The binder covered a mixed surface on a cyclin-dependent kinase from Entamoeba, formed by a helix and two flanking loops. The helix exposed hydrophobic side chains, one loop carried an aspartate, and the other combined aromatic and basic residues. All structures and effects on binding described here were computed, and none was measured.

Target sequence: MSDIPVQKTNEPKLTLKEIIGQRYSKTGKKITDFFGVVYQAKDEKKAIPVSIKLYQQSEEDIDGIQSNCLREIAILKKLNHNNIIKMIDYYYGIEGCYIVFESCDRNLEEYIKTFAGELSLNTVQLISKQLLEAVEYLHSHRILHRDIRPSNIILSLSRTIKLTNFSLSRQVTIPIRKYTQEVANIWYRAPEIILGDQGYGTGVDIWSVGCVVAELINSKPLFSGDCKIGQLFQIFQIFGTPTEESWPGVTQMINWSNRFPKFKGKTLHSVCSRIGDQGIDLLNKMLCCYPNKRIDAKEALNHPFISFYN

Starting minibinder sequence: MTPEERRKALKEFLEFLEKVRQMAAFAEVLIEMGKPPEEVRRHRHGVRRTLREYMEEHPELFQ

Predicted starting complex, target first:
């Protein structure tokens, strides 16, 4: 069989940006995430605003195959919920990959900064309910989001929130793939992940929701460590350093050390009192360090802080 | 501040300092575990930031 290379042609190849430009025009600023860039655009064919996520080549891509893009598309195809970002279209080819989403103007991080601690309790309850509805939907479909944080939550003009950025999401039946995820924000990461649990479950998303809800009240992150261990110590400063009594098996975890400082803990009331007694009760259940006792999304939706609203 | 309030605040600060000392000492544990130097530097930076933020929140103790 001949090994002769394919004959060259003088036909120009379109770049991914040229392919995008045949239908879409950029209208606003871009936001960089781990796997690519998201920017505002206009669909010139339909005359509607959209957001486009343009994937960047990763070191794990071989011969133009962008596995992260395909994984995100596959997950997004399964999802249809009012509080989850809608994928309108996508492109996957040798030139690269992009995903087109419904238009998004601002994220919750920007929204929190705008109000600087003046969000009403009713607004916090409304946002919390919608976030928990999105998370309950994902968990009922056996999907973990794994990157819930204010910058991945958008707010529409109708005050509807939508969960975005499924680049780190996983289907529960798929083995966890080890990535260099050290650049991802650790402030919303559950303590079991930091301690090295490889078999964690839906509780990791509940922890992240608890961090977001507290941040809605405080207008600043509840835990803002500079590294994984610093994050863990901030968590322990509030809830106390766990023991085998409070968290059976904790001292056997990969990243546990008997030399951790033994923090006594405080109360959430000392750092988040504006949320009120019902809110404190819910936050304590969502931010339970022992994952087996952490509230799930379905139960959280029935909690008085959430269910008495509306 | 009343004298009683100042004494209580000083006691709380000294207890906080002991925790900061324990967090700082954990840098040696990270070194013994073979963690990269950048991780140890981030840990030390975080400990210093924790102390600085406490002092900024309690200016009455440092005047």
């Amino acid at each position: 069989m001949s090994d002769i290379p394919v004959q060259k042609t003088n036909e120009p190849k379109l770049t991914l940006k040229e392919i995008i430009g045949q239908r879409y025009s950029k209208t606003g600023k871009k936001i960089t995430d781990f796997f690519g860039v998201v920017y505002q655009a206009k669909d010139e064919k339909k005359a509607i605003p959209v957001s486009i996520k343009l994937y960047q080549q990763s070191e794990e891509d071989i011969d133009g195959i962008q596995s992260n893009c395909l994984r995100e598309i596959a997950i997004l195809k399964k999802l249809n919920h009012n509080n989850i970002i809608k994928m309108i279209d996508y492109y996957y080819g040798i030139e690269g990959c992009y995903i087109v989403f419904e238009s998004c103007d601002r994220n919750l991080e920007e929204y929190i900064k705008t109000f600087a601690g003046e969000l009403s309790l009713n607004t916090v309850q409304l946002i919390s309910k919608q976030l928990l509805e999105a998370v309950e939907y994902l968990h009922s479909h056996r999907i973990l989001h794994r990157d819930i944080r204010p910058s991945n939550i958008i707010l529409s003009l109708s005050r509807t929130i939508k969960l975005t950025n499924f680049s780190l999401s996983r289907q529960v039946t798929i083995p966890i793939r080890k990535y260099t995820q050290e650049v991802a924000n650790i402030w919303y990461r559950a303590p079991e992940i930091i301690l090295g649990d490889q078999g964690y479950g839906t509780g990791v998303d509940i922890w992240s929701v608890g961090c977001v809800v507290a941040e809605l009240i405080n207008s600043k992150p509840l835990f803002s460590g500079d590294c994984k261990i610093g994050q863990l110590f901030q968590i322990f400063q509030i809830f106390g350093t766990p023991t085998e009594e409070s968290w059976p098996g904790v001292t056997q975890m990969i990243n546990w050390s008997n030399r951790f400082p033994k923090f006594k803990g405080k109360t959430l009331h000392s750092v988040c009192s504006r949320i009120g007694d019902q809110g404190i009760d819910l936050l304590n259940k969502m931010l339970c360090c022992y994952p087996n006792k952490r509230i799930d999304a379905k139960e959280a939706l029935n909690h008085p802080f959430i269910s008495f609203y509306n | 501040m009343t004298p009683e309030e100042r004494r209580k605040a000083l006691k709380e600060f000294l207890e906080f300092l002991e925790k900061v000392r324990q967090m700082a000492a954990f840098a040696e544990v990270l070194i013994e575990m073979g963690k990269p130097p950048e991780e140890v530097r981030r840990h030390r930076h975080g400990v210093r930031r924790t102390l600085r933020e406490y002092m900024e929140e309690h200016p009455e103790l440092f005047q």

The first helix of the 63-residue binder lay against target Ile229, Phe233 and the loop from Ser257 to Phe263, while the second reached Phe233, Ser224 and Asp226. Below, residues numbered up to 63 belong to the binder and those above 200 to the target. Each variant was made from, and compared with, the working design, meaning the best sequence at that point.

## Variant 1: Q22D

Binder Gln22, in the first helix, rested against target Pro261. The binder bearing Q22D was predicted to perform like the working design, and the change was not kept. Aspartate preserved the proline contact, suggesting that a shorter, acidic side chain was tolerated here.

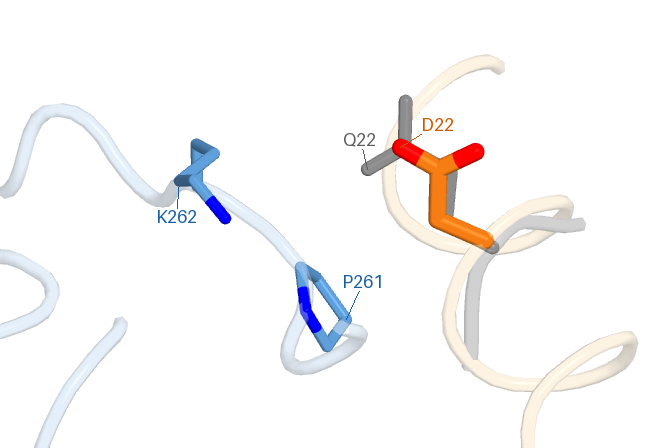
Q22D is shown with the old side chain in gray, the new one in orange, and target Pro261 and Lys262 in blue. Dashes in these pictures mark polar contacts in a single prediction; the description keeps to bonds found in a majority of the models.

## Variant 2: R49W

Arg49, in the binder's second helix, formed a salt bridge with target Asp226 and a hydrogen bond to the Ser224 backbone. Under R49W, predicted affinity fell steeply. No reliable bound arrangement emerged, plausibly because a rigid, neutral indole could not replace the charge and hydrogen-bond donors of arginine.

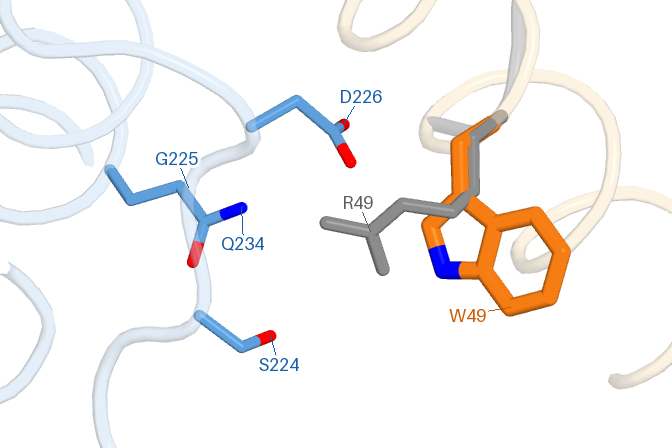
R49W is overlaid on the earlier design's pose beside target Ser224, Gly225 and Asp226.

## Variant 3: F26V+E32K+R42K

Binder Phe26 sat among target Ile229, Phe233, Ser257, Arg259 and Phe260. Glu32 paired with Arg259, and Arg42 grazed Asp226 and Cys227. With all three changed, the modelled binder was likely far looser than the working design and could not be placed with confidence. Valine may have underfilled the Phe26 site and Lys32 may have repelled Arg259, but their effects were not separated.

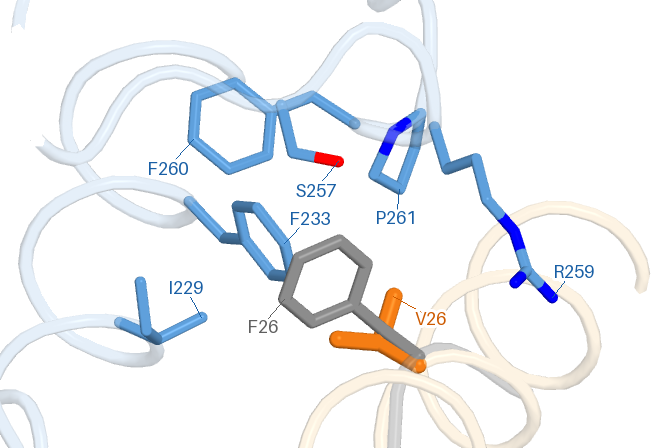
F26V is superimposed on the earlier pose among target Ile229, Phe233, Arg259 and Phe260.

## Variant 4: Q22R

This change put arginine in place of the glutamine lying against target Pro261. Carrying Q22R, the binder formed a much weaker predicted interaction than the working design. Its position on the target became uncertain. Since aspartate had been tolerated, a reasonable inference was that positive charge suited this spot poorly, with target Arg259 and Lys262 in the facing loop.

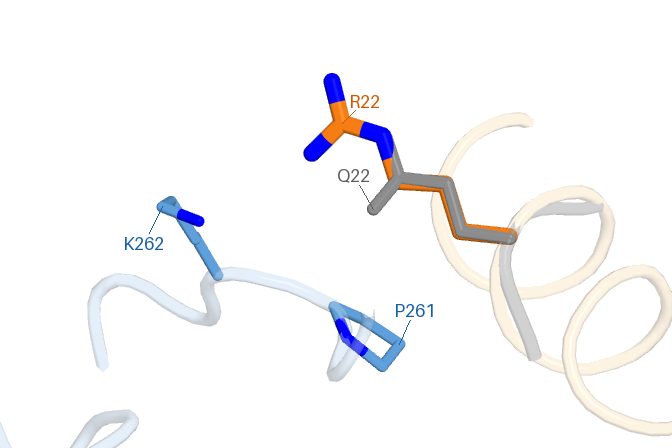
Q22R is laid onto the earlier pose next to target Pro261 and Lys262.

## Variant 5: M23N+F26I+L30F

Along the first helix, Met23 touched target Phe233 and Phe263, Phe26 lay between the target helix and the Arg259 loop, and Leu30 only brushed Ile229. The combined changes hurt predicted binding. No dependable new contacts could be assigned. A polar residue at 23, loss of the ring at 26 or added bulk at 30 could each have disturbed the hydrophobic fit.

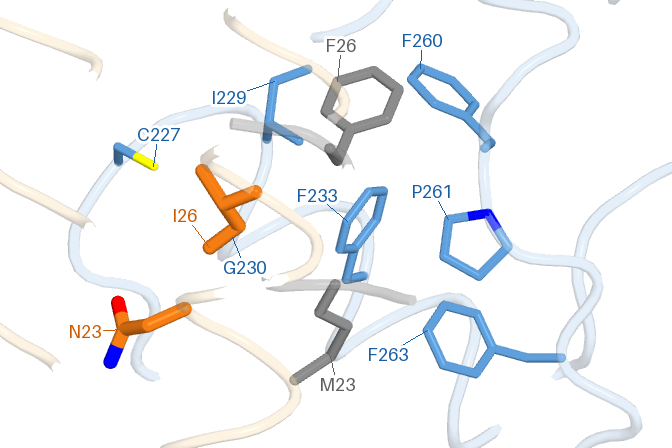
F26I and M23N are shown with target Ile229, Phe233, Phe260 and Phe263.

## Variant 6: Q22R+E32D+R49S

These changes replaced the binder's contact residue for target Pro261 and its salt-bridge partners for Arg259 and Asp226. The variant was predicted to underperform the working design by a wide margin, and its binding mode was unresolved. Q22R had caused a large predicted loss alone, so any further cost of shortening Glu32 or removing the charge at 49 was unknown.

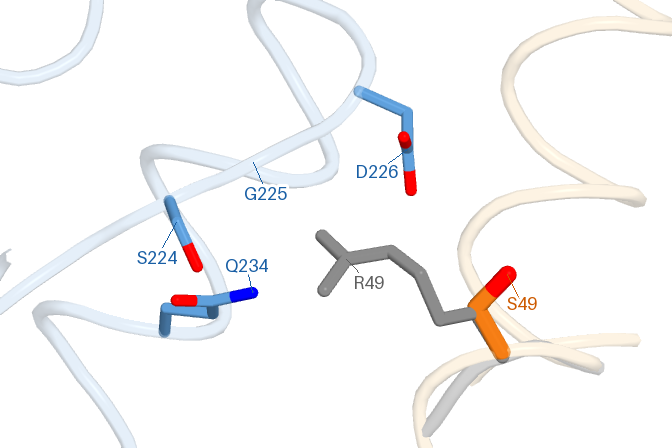
R49S is overlaid on the earlier pose near target Ser224 and Asp226.

## Variant 7: Q22E+K35W

Gln22 leaned on target Pro261, whereas Lys35, in the loop between the binder's helices, had no lasting contact. Under Q22E+K35W, predicted affinity rose, and this variant became the working design.

Glu22 kept the proline contact, Trp35 settled against target Lys228, Ile229 and Asn255, and binder Leu30 now pressed on Ile229. A broad indole can cover both an isoleucine and the aliphatic stem of a lysine, which offered a plausible source of the gain. Glutamate may also have suited the basic loop, and neither change was tested alone.

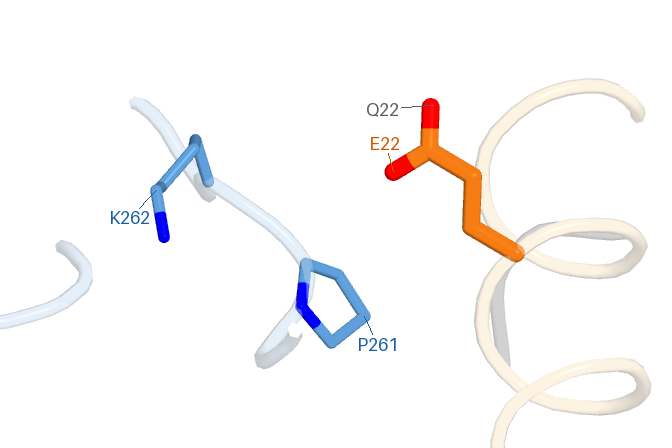
Q22E is shown beside target Pro261 and Lys262.

## Variant 8: V29T+G46N+R49D

Binder Val29 lay against target Arg259, Gly46 scarcely reached Asp226, and Arg49 held Asp226 and the Ser224 backbone. The modelled variant was likely looser than the working design.

Thr29 retained the Arg259 contact and added a hydrogen bond to it, while binder His45 gained one to Asp226. Asn46 only skimmed Gly225, Asp226, Gly230 and Gln234. Asp49, however, sat close to Asp226, and replacing a salt bridge with like charges probably outweighed the new bonds.

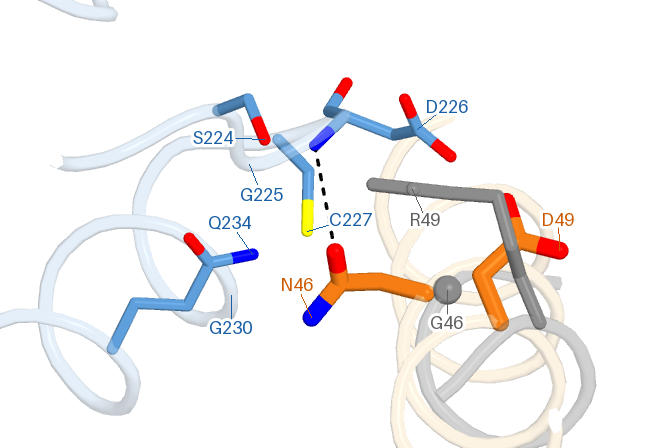
R49D and G46N are shown with target Ser224, Asp226, Gly230 and Gln234.

## Variant 9: E22L

Leucine replaced the working design's Glu22, which contacted target Pro261. Carrying E22L, the binder was predicted to interact far more weakly, and no trustworthy complex was obtained. Although proline offers a nonpolar surface, the position appeared to prefer a polar side chain without positive charge, perhaps because it was partly exposed beside a basic loop.

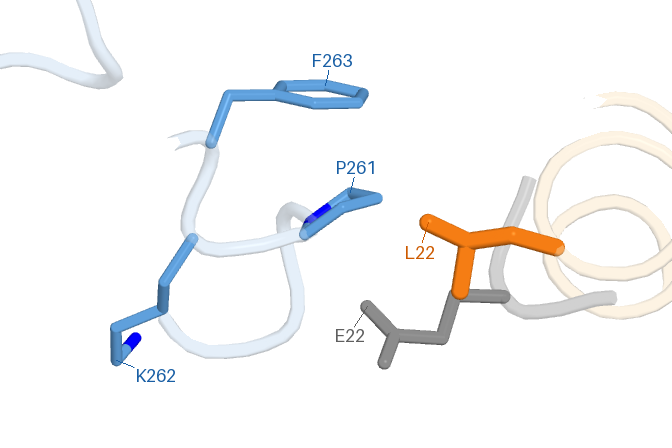
E22L is shown near target Pro261, Lys262 and Phe263.

## Variant 10: K19V+H43W

In the working design, Lys19 donated a hydrogen bond to the target Lys262 backbone and lay along Phe263, while His43 touched Phe233. Together, the changes severely hurt computed binding and left the docking uncertain. Valine could not supply that hydrogen bond, and tryptophan may have been too large at 43, so either could have been responsible.

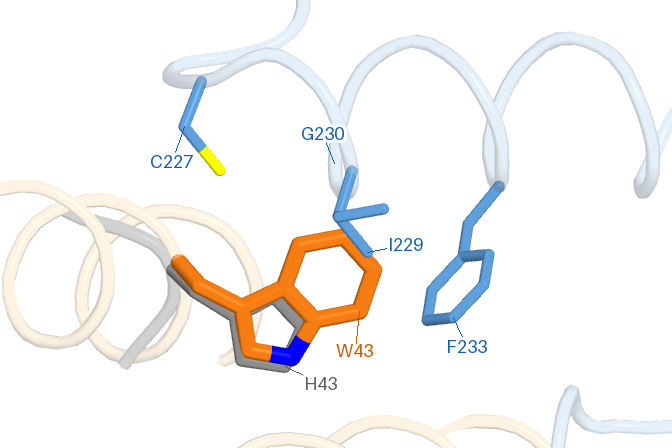
H43W is superimposed on the earlier pose by target Cys227, Ile229 and Phe233.

## Variant 11: E32R+E39R+R49E

All three changes reversed a charge. Binder Glu32 and Arg49 had paired with target Arg259 and Asp226, and Glu39 had contacted Lys228 and hydrogen-bonded to its backbone. The variant fell far short of the working design in predicted binding. It had no well-defined placement, consistent with each new side chain facing a target residue of its own charge.

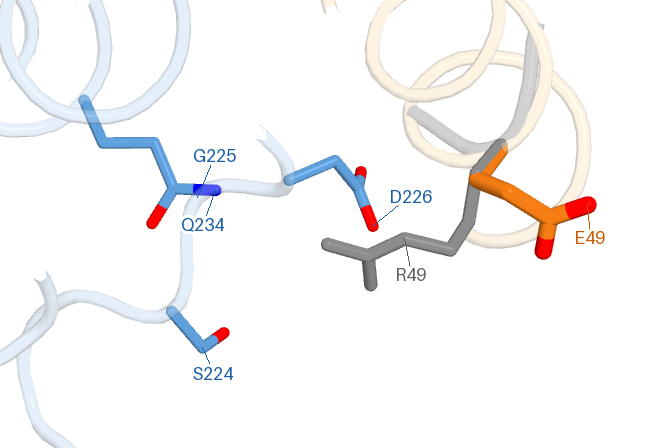
R49E is laid onto the earlier pose beside target Ser224 and Asp226.

## Variant 12: V29A+L30V

Val29 and Leu30, neighbours in the first helix, touched target Arg259 and Ile229, respectively. Under V29A+L30V, expected affinity dropped sharply. The new contacts could not be established, but both side chains were smaller and may no longer have reached the target.

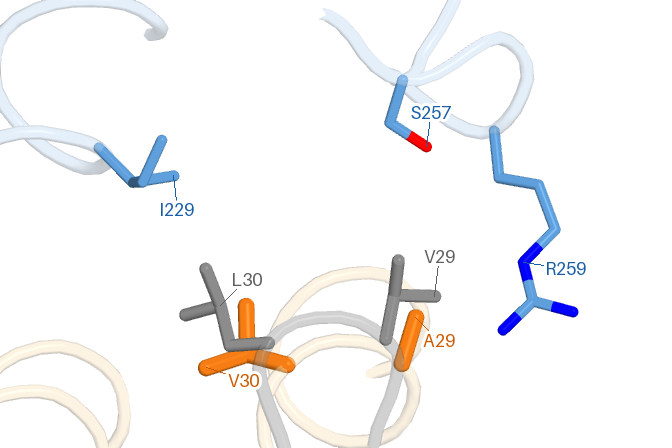
V29A and L30V are overlaid on the earlier pose with target Ile229, Ser257 and Arg259.

## Variant 13: K19H+F26L

Binder Lys19 engaged target Lys262 and Phe263, and Phe26 occupied the site lined by Ile229, Phe233 and Phe260. With both replaced, the modelled binder was likely much looser than the working design, with no convincing bound position. Leucine kept the hydrophobicity but lacked the flat ring, and histidine lacked the reach of lysine. Either loss could have mattered.

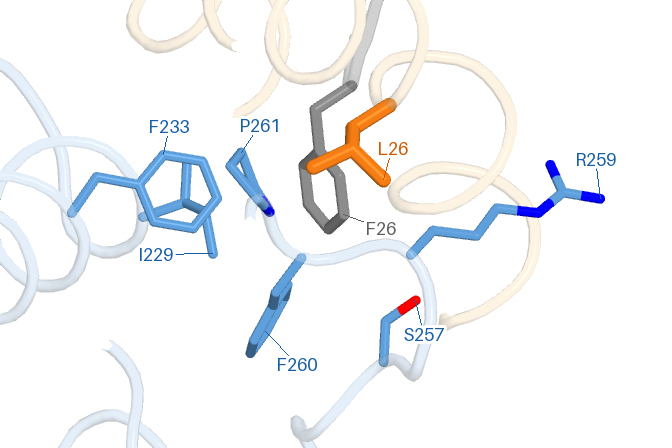
F26L is shown among target Ile229, Phe233, Arg259 and Phe260.

## Variant 14: V29I+E39N

Val29 met target Arg259, and Glu39, in the second helix, lay against Lys228 and bonded to its backbone. Carrying V29I+E39N, the binder formed a far weaker predicted interaction. Its geometry was unreliable, and the contacts did not explain so large an effect from modest changes. Crowding at 29 and lost charge or reach at 39 were both possible.

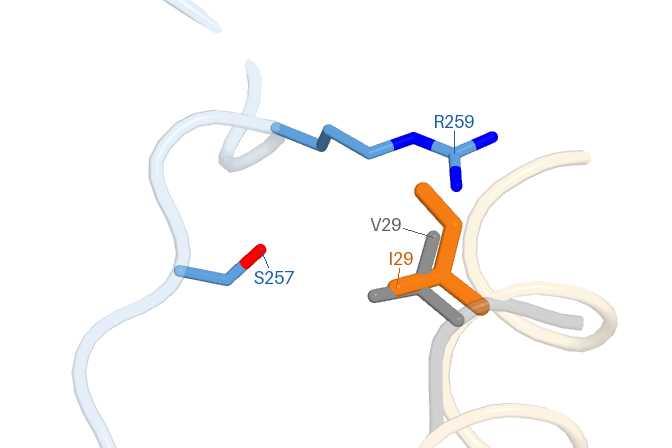
V29I is shown next to target Ser257 and Arg259.

## Variant 15: G46F

Gly46, in the second helix, made only a glancing contact with target Asp226. G46F helped predicted binding and was carried into the working design.

The new ring lay across target Gly225, Asp226, Gly230, Phe233 and Gln234, and binder Arg49 gained a further hydrogen bond to Ser224. Glycines on both partners had probably left a hollow that phenylalanine could fill, meeting another aromatic ring as it did so. The smaller, polar asparagine of variant 8 had made only marginal contact with this patch.

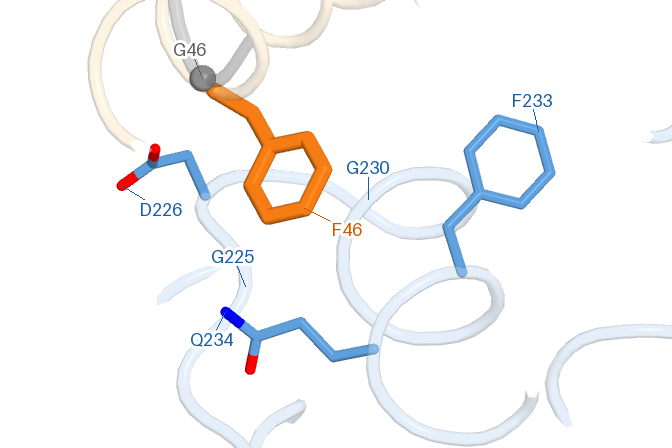
G46F is shown with target Gly225, Asp226, Gly230, Phe233 and Gln234.

## Variant 16: F26Y

This change added a hydroxyl to the binder ring that touched target Ile229, Phe233, Ser257, Arg259 and Phe260. The binder bearing F26Y was predicted to perform about as well as the working design, so phenylalanine stayed. Tyrosine retained the same partners. This supported a preference for an aromatic ring, although the aliphatic replacements had all been accompanied by other changes.

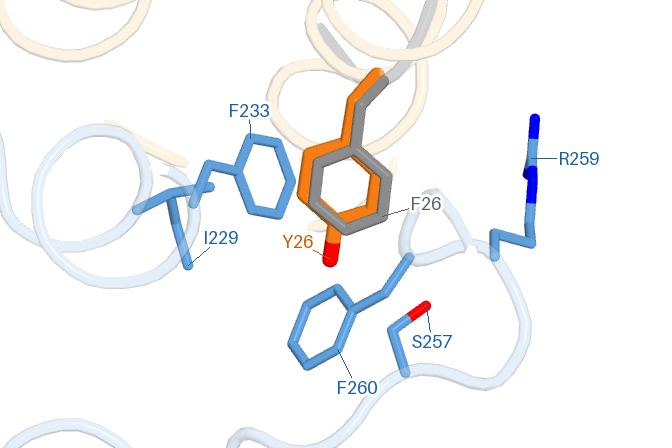
F26Y is shown among target Ile229, Phe233, Ser257, Arg259 and Phe260.

## Variant 17: A27V+E38S+H43Y

Binder Ala27 and Glu38 had no persistent target contact, while His43 rested on Phe233. Under A27V+E38S+H43Y, predicted affinity increased, and all three changes were kept.

Tyr43 reached target Cys227 and Ile229 as well as Phe233, whereas Val27 and Ser38 still lacked a regular partner. Elsewhere, binder Met33 gained contact with Ser257, and Met23 lost contact with Phe233. Wider hydrophobic coverage by tyrosine was a plausible explanation, but indirect effects of the other two changes could not be excluded.

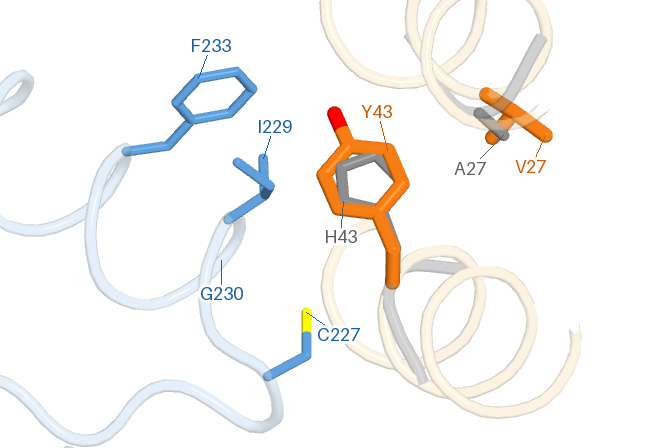
H43Y and A27V are shown with target Cys227, Ile229, Gly230 and Phe233.

## The resulting design and the target's preferences

The best design overall was variant 17, which carried Q22E+A27V+K35W+E38S+H43Y+G46F. It was predicted to bind far better than the starting design, and its interface was modelled with confidence.

Final sequence: MTPEERRKALKEFLEFLEKVREMAAFVEVLIEMGWPPSEVRRYRHFVRRTLREYMEEHPELFQ

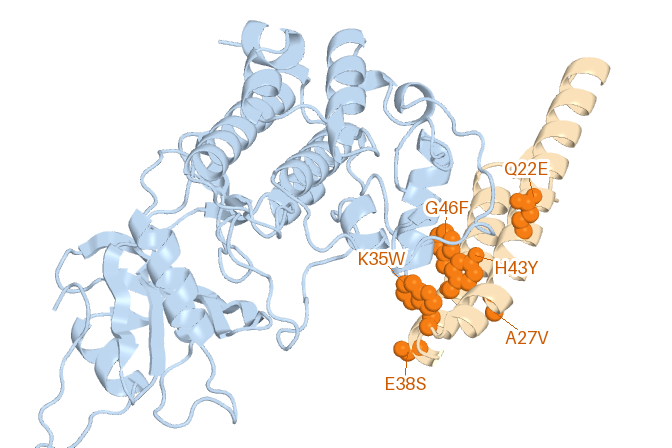
The whole final complex is shown with the target in pale blue, the binder in pale orange, and side chains that differ from the start as orange spheres.

The predictions favored aromatic coverage of the target helix around Ile229 and Phe233. This came from phenylalanine or tyrosine at binder position 26, tryptophan at 35, tyrosine at 43 and phenylalanine at 46, with only the gain at 46 isolated by a single change. Met23, Val29, Leu30 and Met33 supplied the surrounding nonpolar contacts. At the edges, the favored designs kept Arg49 opposite target Asp226 and Ser224, Glu32 opposite Arg259, and Lys19 within reach of the Lys262 backbone. Position 22 suited glutamine or an acidic residue.

Single changes argued against arginine or leucine at 22 and tryptophan at 49. Combined changes argued, less specifically, against reversing interface charges, placing aliphatic residues at 26, and shortening the side chains at 19, 29, 30 or 39. Added bulk was favored where it appeared to cover unused target surface while leaving the salt bridges intact.